The target is the thioredoxin domain of chloroplastic thioredoxin M3 from rice (Oryza sativa subsp. japonica).

Target sequence: AYSPRGAKTITACSWNEYVICSDIPVLIEFWASWCGPCRMVHRIVDEIAQEYAGRIKCYKLDTDDYPQVATSYSIERIPTVLLFKDGEKTHSITGTLPKAVYVRAIEKSIS

Starting minibinder sequence: SEALNREMASYSPEEHEEMLAFLERAAASLPPGSRKRRKAERAAELLRAFMRDPETPVRELAELFQKVFAD

In silico complex, binder last:
Amino acid sequence: AYSPRGAKTITACSWNEYVICSDIPVLIEFWASWCGPCRMVHRIVDEIAQEYAGRIKCYKLDTDDYPQVATSYSIERIPTVLLFKDGEKTHSITGTLPKAVYVRAIEKSIS
Amino acid sequence: SEALNREMASYSPEEHEEMLAFLERAAASLPPGSRKRRKAERAAELLRAFMRDPETPVRELAELFQKVFAD
């Protein structure tokens, strides 16, 4: 199995550890390889991860590898970005949107 | 709002087309005459105007995206 840094190895067991029990807000991009528009959001998420290092955690979750997680959060369209704070979903952002939309939601979470 | 215009200008033409295609598909899936559909259509119109003329002010675009596509 791959480490979380190099692959999508988040499972139902590790979801609680990485997302629910996180002591800082978590951003997760739900994507799939057949989703062309997801490439744009990948880049936005990577930029955000750099800019907010240490203040939020950023993950990408392949919905084909982990459909149970996607279903449990009612992910009906991809790309979708969820934000979590203190174990609770605070924002759901669907579509290929400008970085400013995601940043606005992040700033509300870390204030 | 100059920051948002600079951000929008930083995307490639292909990325602008992806955003536009998303907006058009999303608008078409919303009920005719609904407030959400009108907002999605306005966002697409503003994005098209920006694609023709990057000096087009786009402050409203982020608000429209938020209202239609974010919780």

All structures here are computed models, and the effects on binding are predictions that no experiment has tested.

The first design carries the binder mutation Glu18Leu, in helix 2, where the glutamate rests against target Pro37. Predicted binding is about the same, and the starting design remains the incumbent, the best so far and the basis for the next design. The leucine keeps the Pro37 contact and adds packing with target Met40 and a backbone hydrogen bond to target Thr96, without evident benefit.

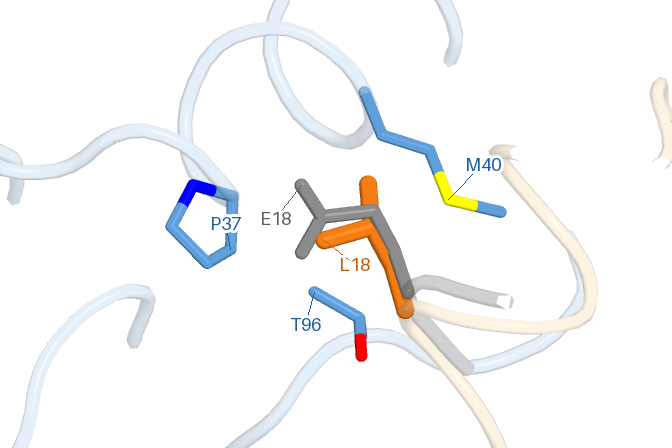
Glu18Leu beside target Pro37, Met40 and Thr96, with the old side chain in gray, the new one in orange and target residues in blue. The close-ups each come from a single predicted structure, whose polar contacts are dashed; the text goes by what most predictions agree on, which may be fewer bonds.

Glu7Val replaces a helix 1 glutamate that lies against target Pro98 and Lys99 and hydrogen-bonds to the backbone of Lys99 and Ala100. This design is expected to be a much weaker binder and is set aside. It cannot be placed reliably on the target. Lys99 and Ala100 begin a target helix, where exposed backbone amides generally favor a carboxylate, and valine probably fails because it cannot cap them.

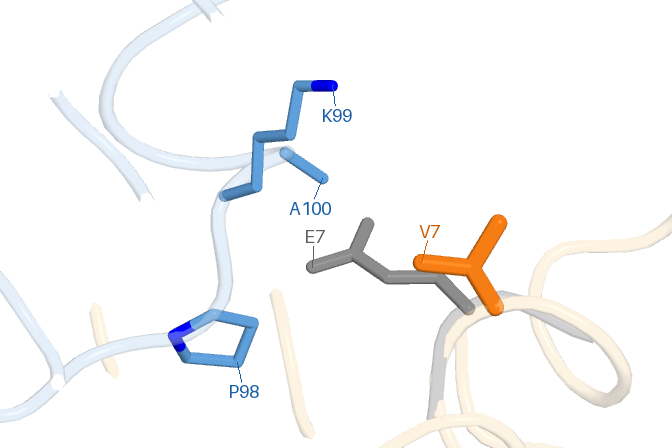
Glu7Val, overlaid on the incumbent's pose, with target Pro98, Lys99 and Ala100.

The next design combines Glu7Arg, at the same helix end, with Phe22Asp and Asp71Glu. Binder Phe22 covers target Gly95 and Leu97, while the terminal Asp71 pairs its backbone with that of target Ser92. Much weaker binding is expected, so the incumbent stays. No dependable bound arrangement emerges. Reversing the charge at position 7 and putting a charge against Leu97 are both plausible causes, but the mutations cannot be judged separately.

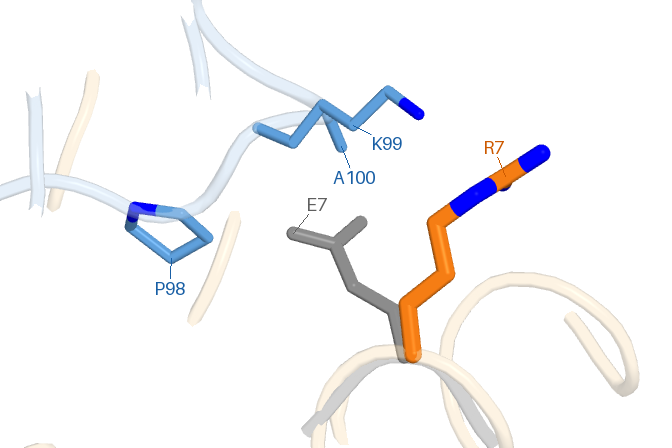
Glu7Arg, superimposed on the incumbent's pose, with target Pro98, Lys99 and Ala100.

Tyr11Trp alters a binder loop residue that touches target Met40 and hydrogen-bonds to the backbone of target Lys99. The result is expected to be a far weaker binder and is not kept. Its position on the target is uncertain, but the larger indole ring may not fit the space that tyrosine occupies.

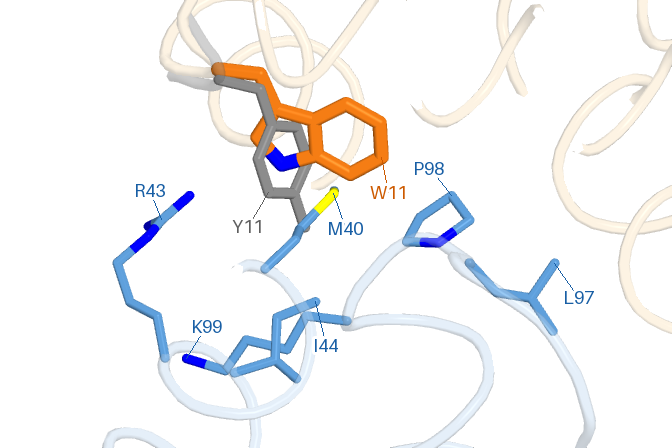
Tyr11Trp, placed in the incumbent's pose, with target Met40, Arg43, Ile44, Leu97, Pro98 and Lys99.

Near the binder's C terminus, Ala70Val changes a residue that contacts Ile93 on a target strand. This design is expected to be a much stronger binder and becomes the incumbent. Valine meets the same isoleucine, and its branched side chain probably buries more of that nonpolar surface than a methyl group can.

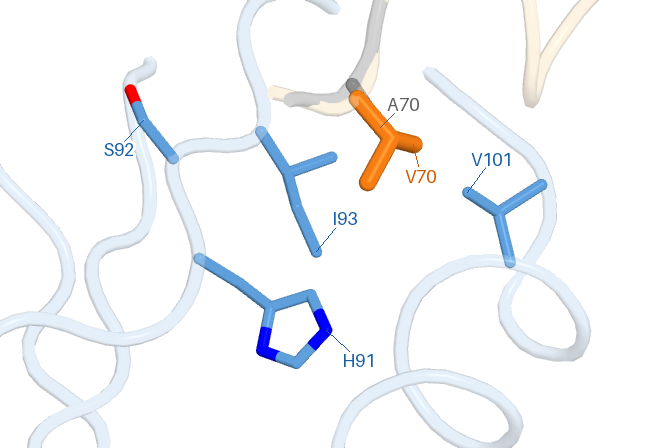
Ala70Val with target His91, Ser92, Ile93 and Val101.

Asn5Gln, Arg42Glu and Gln66Val are then made together. Binder Asn5 and Arg42 have no persistent contact with the target, whereas Gln66, in helix 4, leans on target Arg104. A weaker binder is expected, and the mutations are dropped. Val66 still meets Arg104, the other two positions stay off the interface, and binder Glu18 gains a backbone hydrogen bond to target Thr96. These contacts do not explain the decline.

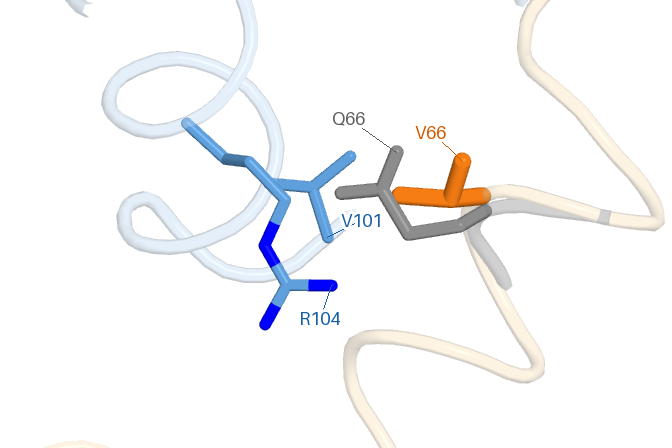
Gln66Val with target Val101 and Arg104.

In binder helix 2, Met19Ser replaces a side chain lying against target Met40 and Pro98. The design is expected to be a much weaker binder than the incumbent, which is retained. Serine hydrogen-bonds to the backbone of target Thr96 but gives up the methionine's packing, and a salt bridge from binder Glu63 to target Arg104 also disappears. A small polar group is probably poor compensation for the lost hydrophobic contact.

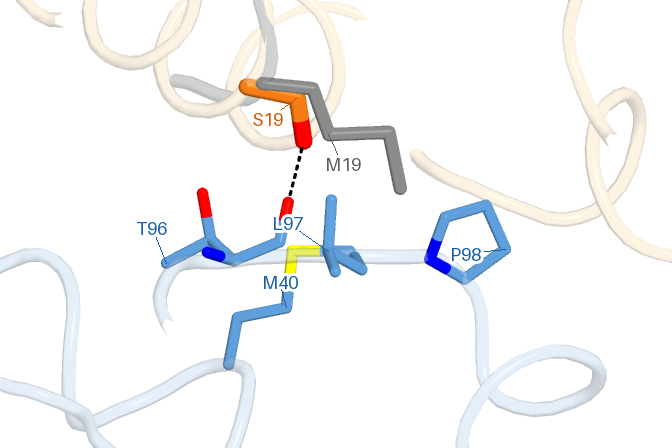
Met19Ser with target Met40, Thr96, Leu97 and Pro98.

Gln66Gly removes the binder side chain that rests on target Arg104. Expected binding is essentially unchanged, and the incumbent stands. Glycine only grazes target Val101, and the salt bridge between binder Glu63 and Arg104 is again absent. Neither that bridge nor the glutamine seems to contribute much, which points to lost packing as the main cost of Met19Ser.

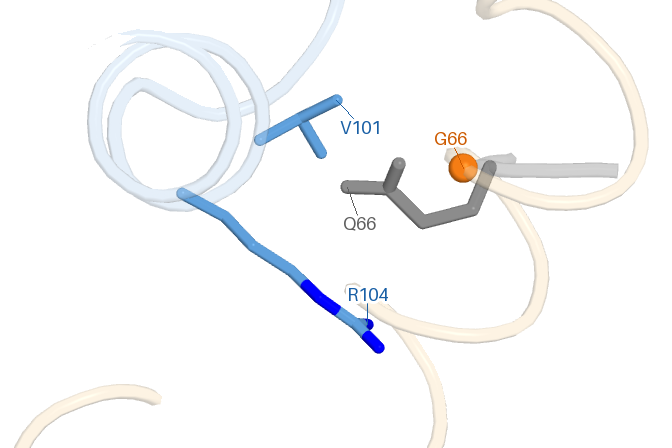
Gln66Gly with target Val101 and Arg104.

Another design joins Phe22Gln, Ala26Phe and Gln66Val. In the incumbent, Phe22 lies over target Thr94 and Gly95, Ala26 just reaches target Arg77, and Gln66 contacts target Arg104. The combination is expected to bind about as well and is not adopted. Gln22 sits against target Gly95 and Thr96 and hydrogen-bonds to the Thr96 backbone, Phe26 only brushes Arg77, and Val66 meets target Val101. The binder loses its Glu63 salt bridge and the backbone hydrogen bond from Phe69 to target Thr94, so gains and losses may cancel.

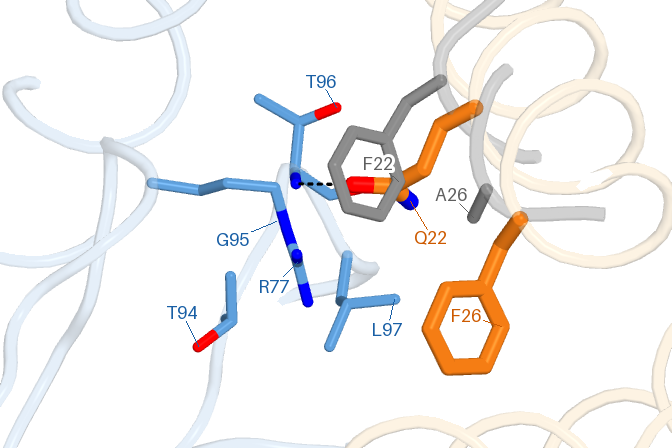
Phe22Gln and Ala26Phe with target Arg77, Thr94, Gly95, Thr96 and Leu97.

Glu7Asn puts a shorter, neutral side chain in place of the binder glutamate that bonds to the backbone of target Lys99 and Ala100. The prediction is a much weaker binder, and glutamate is kept. The model finds no trustworthy placement. Asparagine can accept hydrogen bonds, but may lack the reach or charge that this site favors.

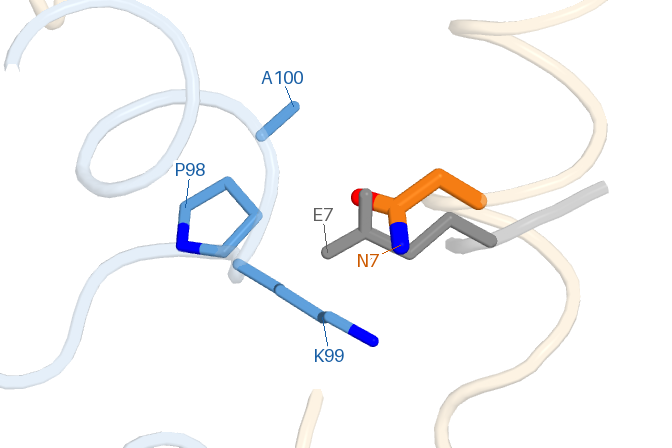
Glu7Asn, overlaid on the incumbent's pose, with target Pro98, Lys99 and Ala100.

Glu7Gln exchanges the same carboxylate, facing target Lys99 and Ala100, for an amide of matching length. It too is expected to be a much weaker binder and is discarded. The bound arrangement is again unresolved. Since glutamine preserves the reach, the negative charge is probably what matters, consistent with the partial positive charge at a helix N terminus and the nearby lysine.

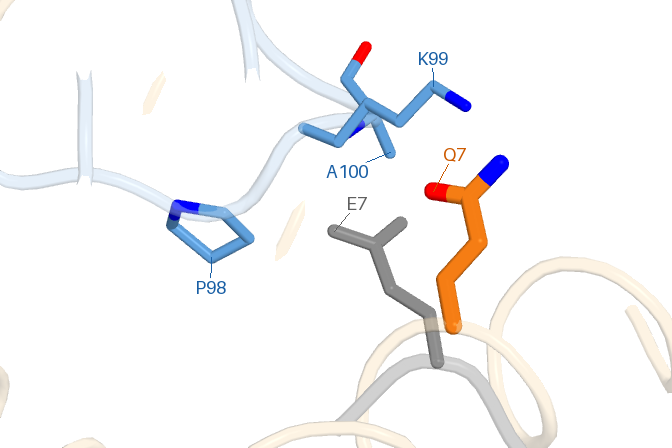
Glu7Gln, superimposed on the incumbent's pose, with target Pro98, Lys99 and Ala100.

Ala62Ile enlarges a residue of binder helix 4 that makes no lasting contact with the target. A much stronger binder is expected, and this design takes over as the incumbent, with Val70 retained. Isoleucine reaches target Pro98, probably filling nonpolar space that alanine leaves open. The surrounding contacts shift: binder Glu7 moves its packing from Pro98 to target Ala100, binder Tyr11 leaves Pro98, and binder Phe69 loses its backbone bond to target Thr94.

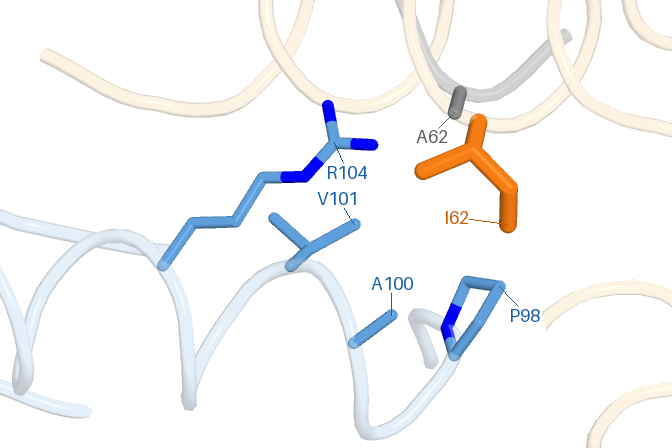
Ala62Ile with target Pro98, Ala100, Val101 and Arg104.

Phe22Gln is now made alone, replacing a binder ring that spans target Thr94, Gly95 and Leu97. No appreciable change in binding is predicted, so phenylalanine stays. Glutamine contacts Gly95 and hydrogen-bonds to the backbone of target Thr96, while binder Tyr11 returns to target Pro98. This stretch of target loop seems to accept either aromatic cover or a neutral polar partner for its backbone.

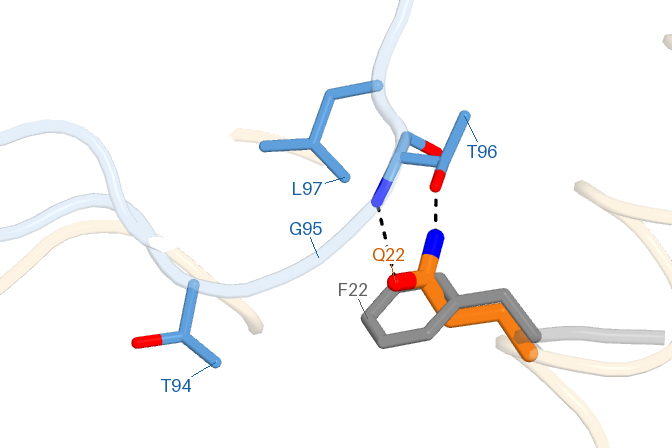
Phe22Gln with target Thr94, Gly95, Thr96 and Leu97.

Glu15Asp, His16Tyr and Met19Gln all fall in binder helix 2. Glu15 touches target Met40 and forms a salt bridge with target Arg43, His16 has no regular target partner, and Met19 contacts target Met40 and Pro98. The design is expected to be a weaker binder and is not carried forward. Asp15 preserves the glutamate's interactions and Tyr16 stays off the target. Gln19 keeps Met40 but trades Pro98 for packing and a backbone hydrogen bond at target Thr96. The resemblance to Met19Ser suggests a cost for polarity at position 19, although that mutation is not isolated here.

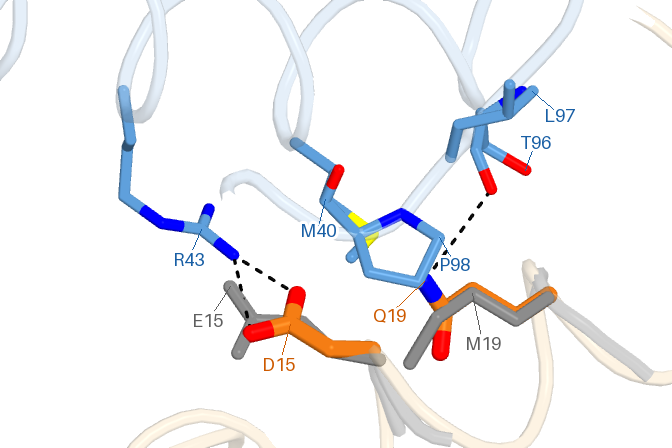
Met19Gln and Glu15Asp with target Met40, Arg43, Thr96, Leu97 and Pro98.

Glu18Leu is repeated on the current incumbent, whose Glu18 touches target Pro37 and Thr96. The design is expected to be neither a stronger nor a weaker binder, leaving the incumbent in place. Leucine contacts only Pro37, while binder Met19 picks up Thr96 and binder Tyr11 picks up target Pro98. The charge at position 18 appears to matter little.

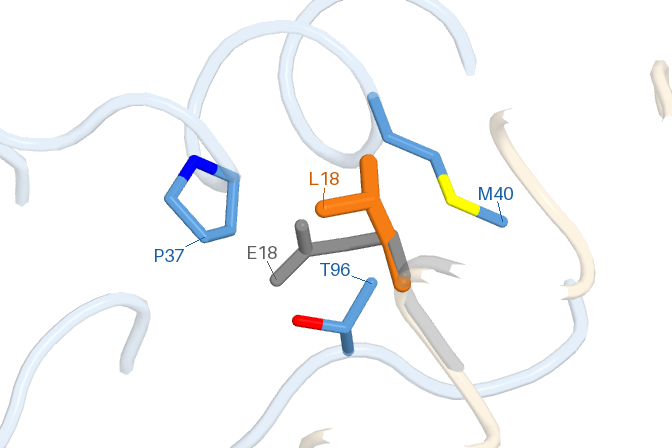
Glu18Leu with target Pro37, Met40 and Thr96.

Glu18Leu is next combined with Phe65Met and Gln66Val. Beforehand, binder Glu18 contacts target Pro37 and Thr96, Phe65 lies on target Leu97 and Pro98, and Gln66 meets target Arg104. This design is expected to be a stronger binder and becomes the incumbent. Leu18 keeps Pro37, while Met65 and Val66 retain their predecessors' partners and each add target Val101. Binder Phe22 also gains target Thr96, and binder Ile62 gains target Ala100. A flexible methionine beside a compact valine may fit the target helix more closely. Glu18Leu is neutral alone, which points toward the helix 4 pair, but no single mutation can be credited.

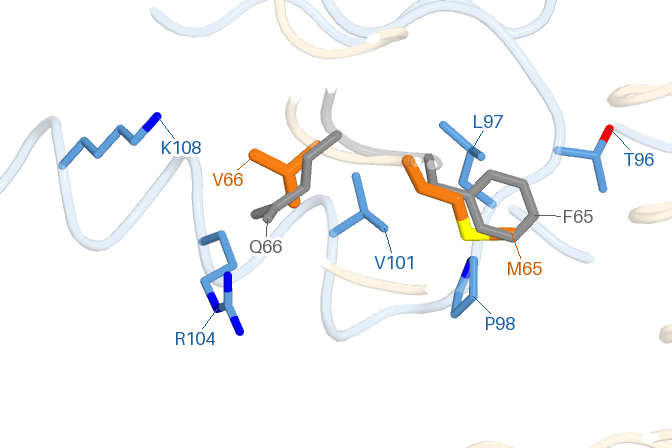
Phe65Met and Gln66Val with target Thr96, Leu97, Pro98, Val101, Arg104 and Lys108.

Tyr11Ala removes the binder ring that contacts target Met40 and Pro98 and hydrogen-bonds to the backbone of target Lys99. Predicted binding stays about level, and the incumbent keeps its tyrosine. Alanine only skims target Arg43, and binder Glu7 loses its hydrogen bonds to the target backbone and its packing with Ala100. In possible compensation, binder Leu18 gains target Met40 and a backbone bond to Thr96, and binder Ile62 reaches target Val101. Position 11 may tolerate shrinking better than enlargement, although tryptophan was tested in a different background. The Glu7 hydrogen bonds may also matter less in this more extensively packed interface.

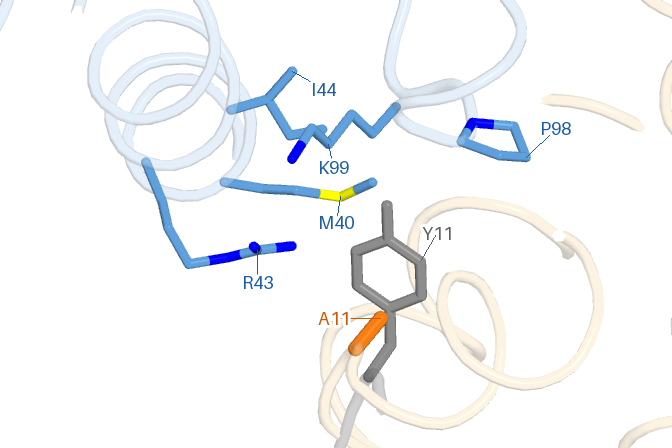
Tyr11Ala with target Met40, Arg43, Ile44, Pro98 and Lys99.

Asp71Gln changes the binder's terminal residue, which rests against target Ser92 and pairs with its backbone. Comparable binding is expected, and the incumbent is unchanged. Glutamine loses the packing but keeps the hydrogen bond, which involves only main-chain atoms and so probably depends little on the side chain.

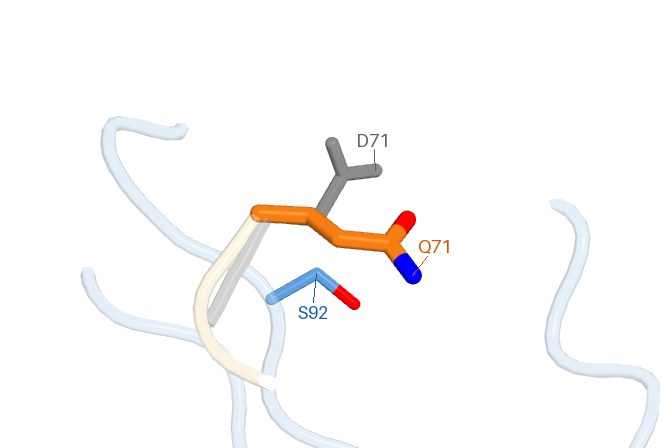
Asp71Gln with target Ser92.

The best design overall carries Glu18Leu, Ala62Ile, Phe65Met, Gln66Val and Ala70Val. Its interface is modeled with confidence, and it is expected to be a much stronger binder than the starting design.

Final sequence: SEALNREMASYSPEEHELMLAFLERAAASLPPGSRKRRKAERAAELLRAFMRDPETPVRELIELMVKVFVD

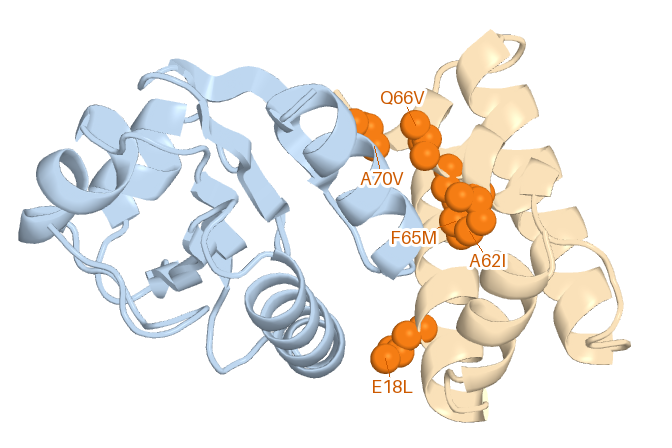
The final complex, with the target in pale blue, the binder in pale orange and the side chains that differ from the start as orange spheres.

The predictions favor a binder that covers the target's nonpolar surface from Ile93 through Leu97 and Pro98 to Val101. The clearest gains come from branched hydrophobic residues in place of alanine: binder Val70 against target Ile93, and binder Ile62 against target Pro98. Binder Met65 and Val66, introduced together with Leu18, extend this packing to Val101. The predictions also favor glutamate at binder position 7, facing the start of the target helix at Lys99 and Ala100, and methionine at position 19, spanning target Met40 and Pro98. Binder Met8 on Pro98, Phe69 on Leu97 and the Glu15 salt bridge to target Arg43 persist, although their individual contributions are untested.

The models allow more freedom elsewhere on the binder, accepting glutamate or leucine at 18, phenylalanine or glutamine at 22, tyrosine or alanine at 11, and aspartate or glutamine at 71, where the backbone pairs with target Ser92. They disfavor a neutral or positive residue at position 7, tryptophan at position 11, and a polar replacement for Met19, even one that gains a hydrogen bond.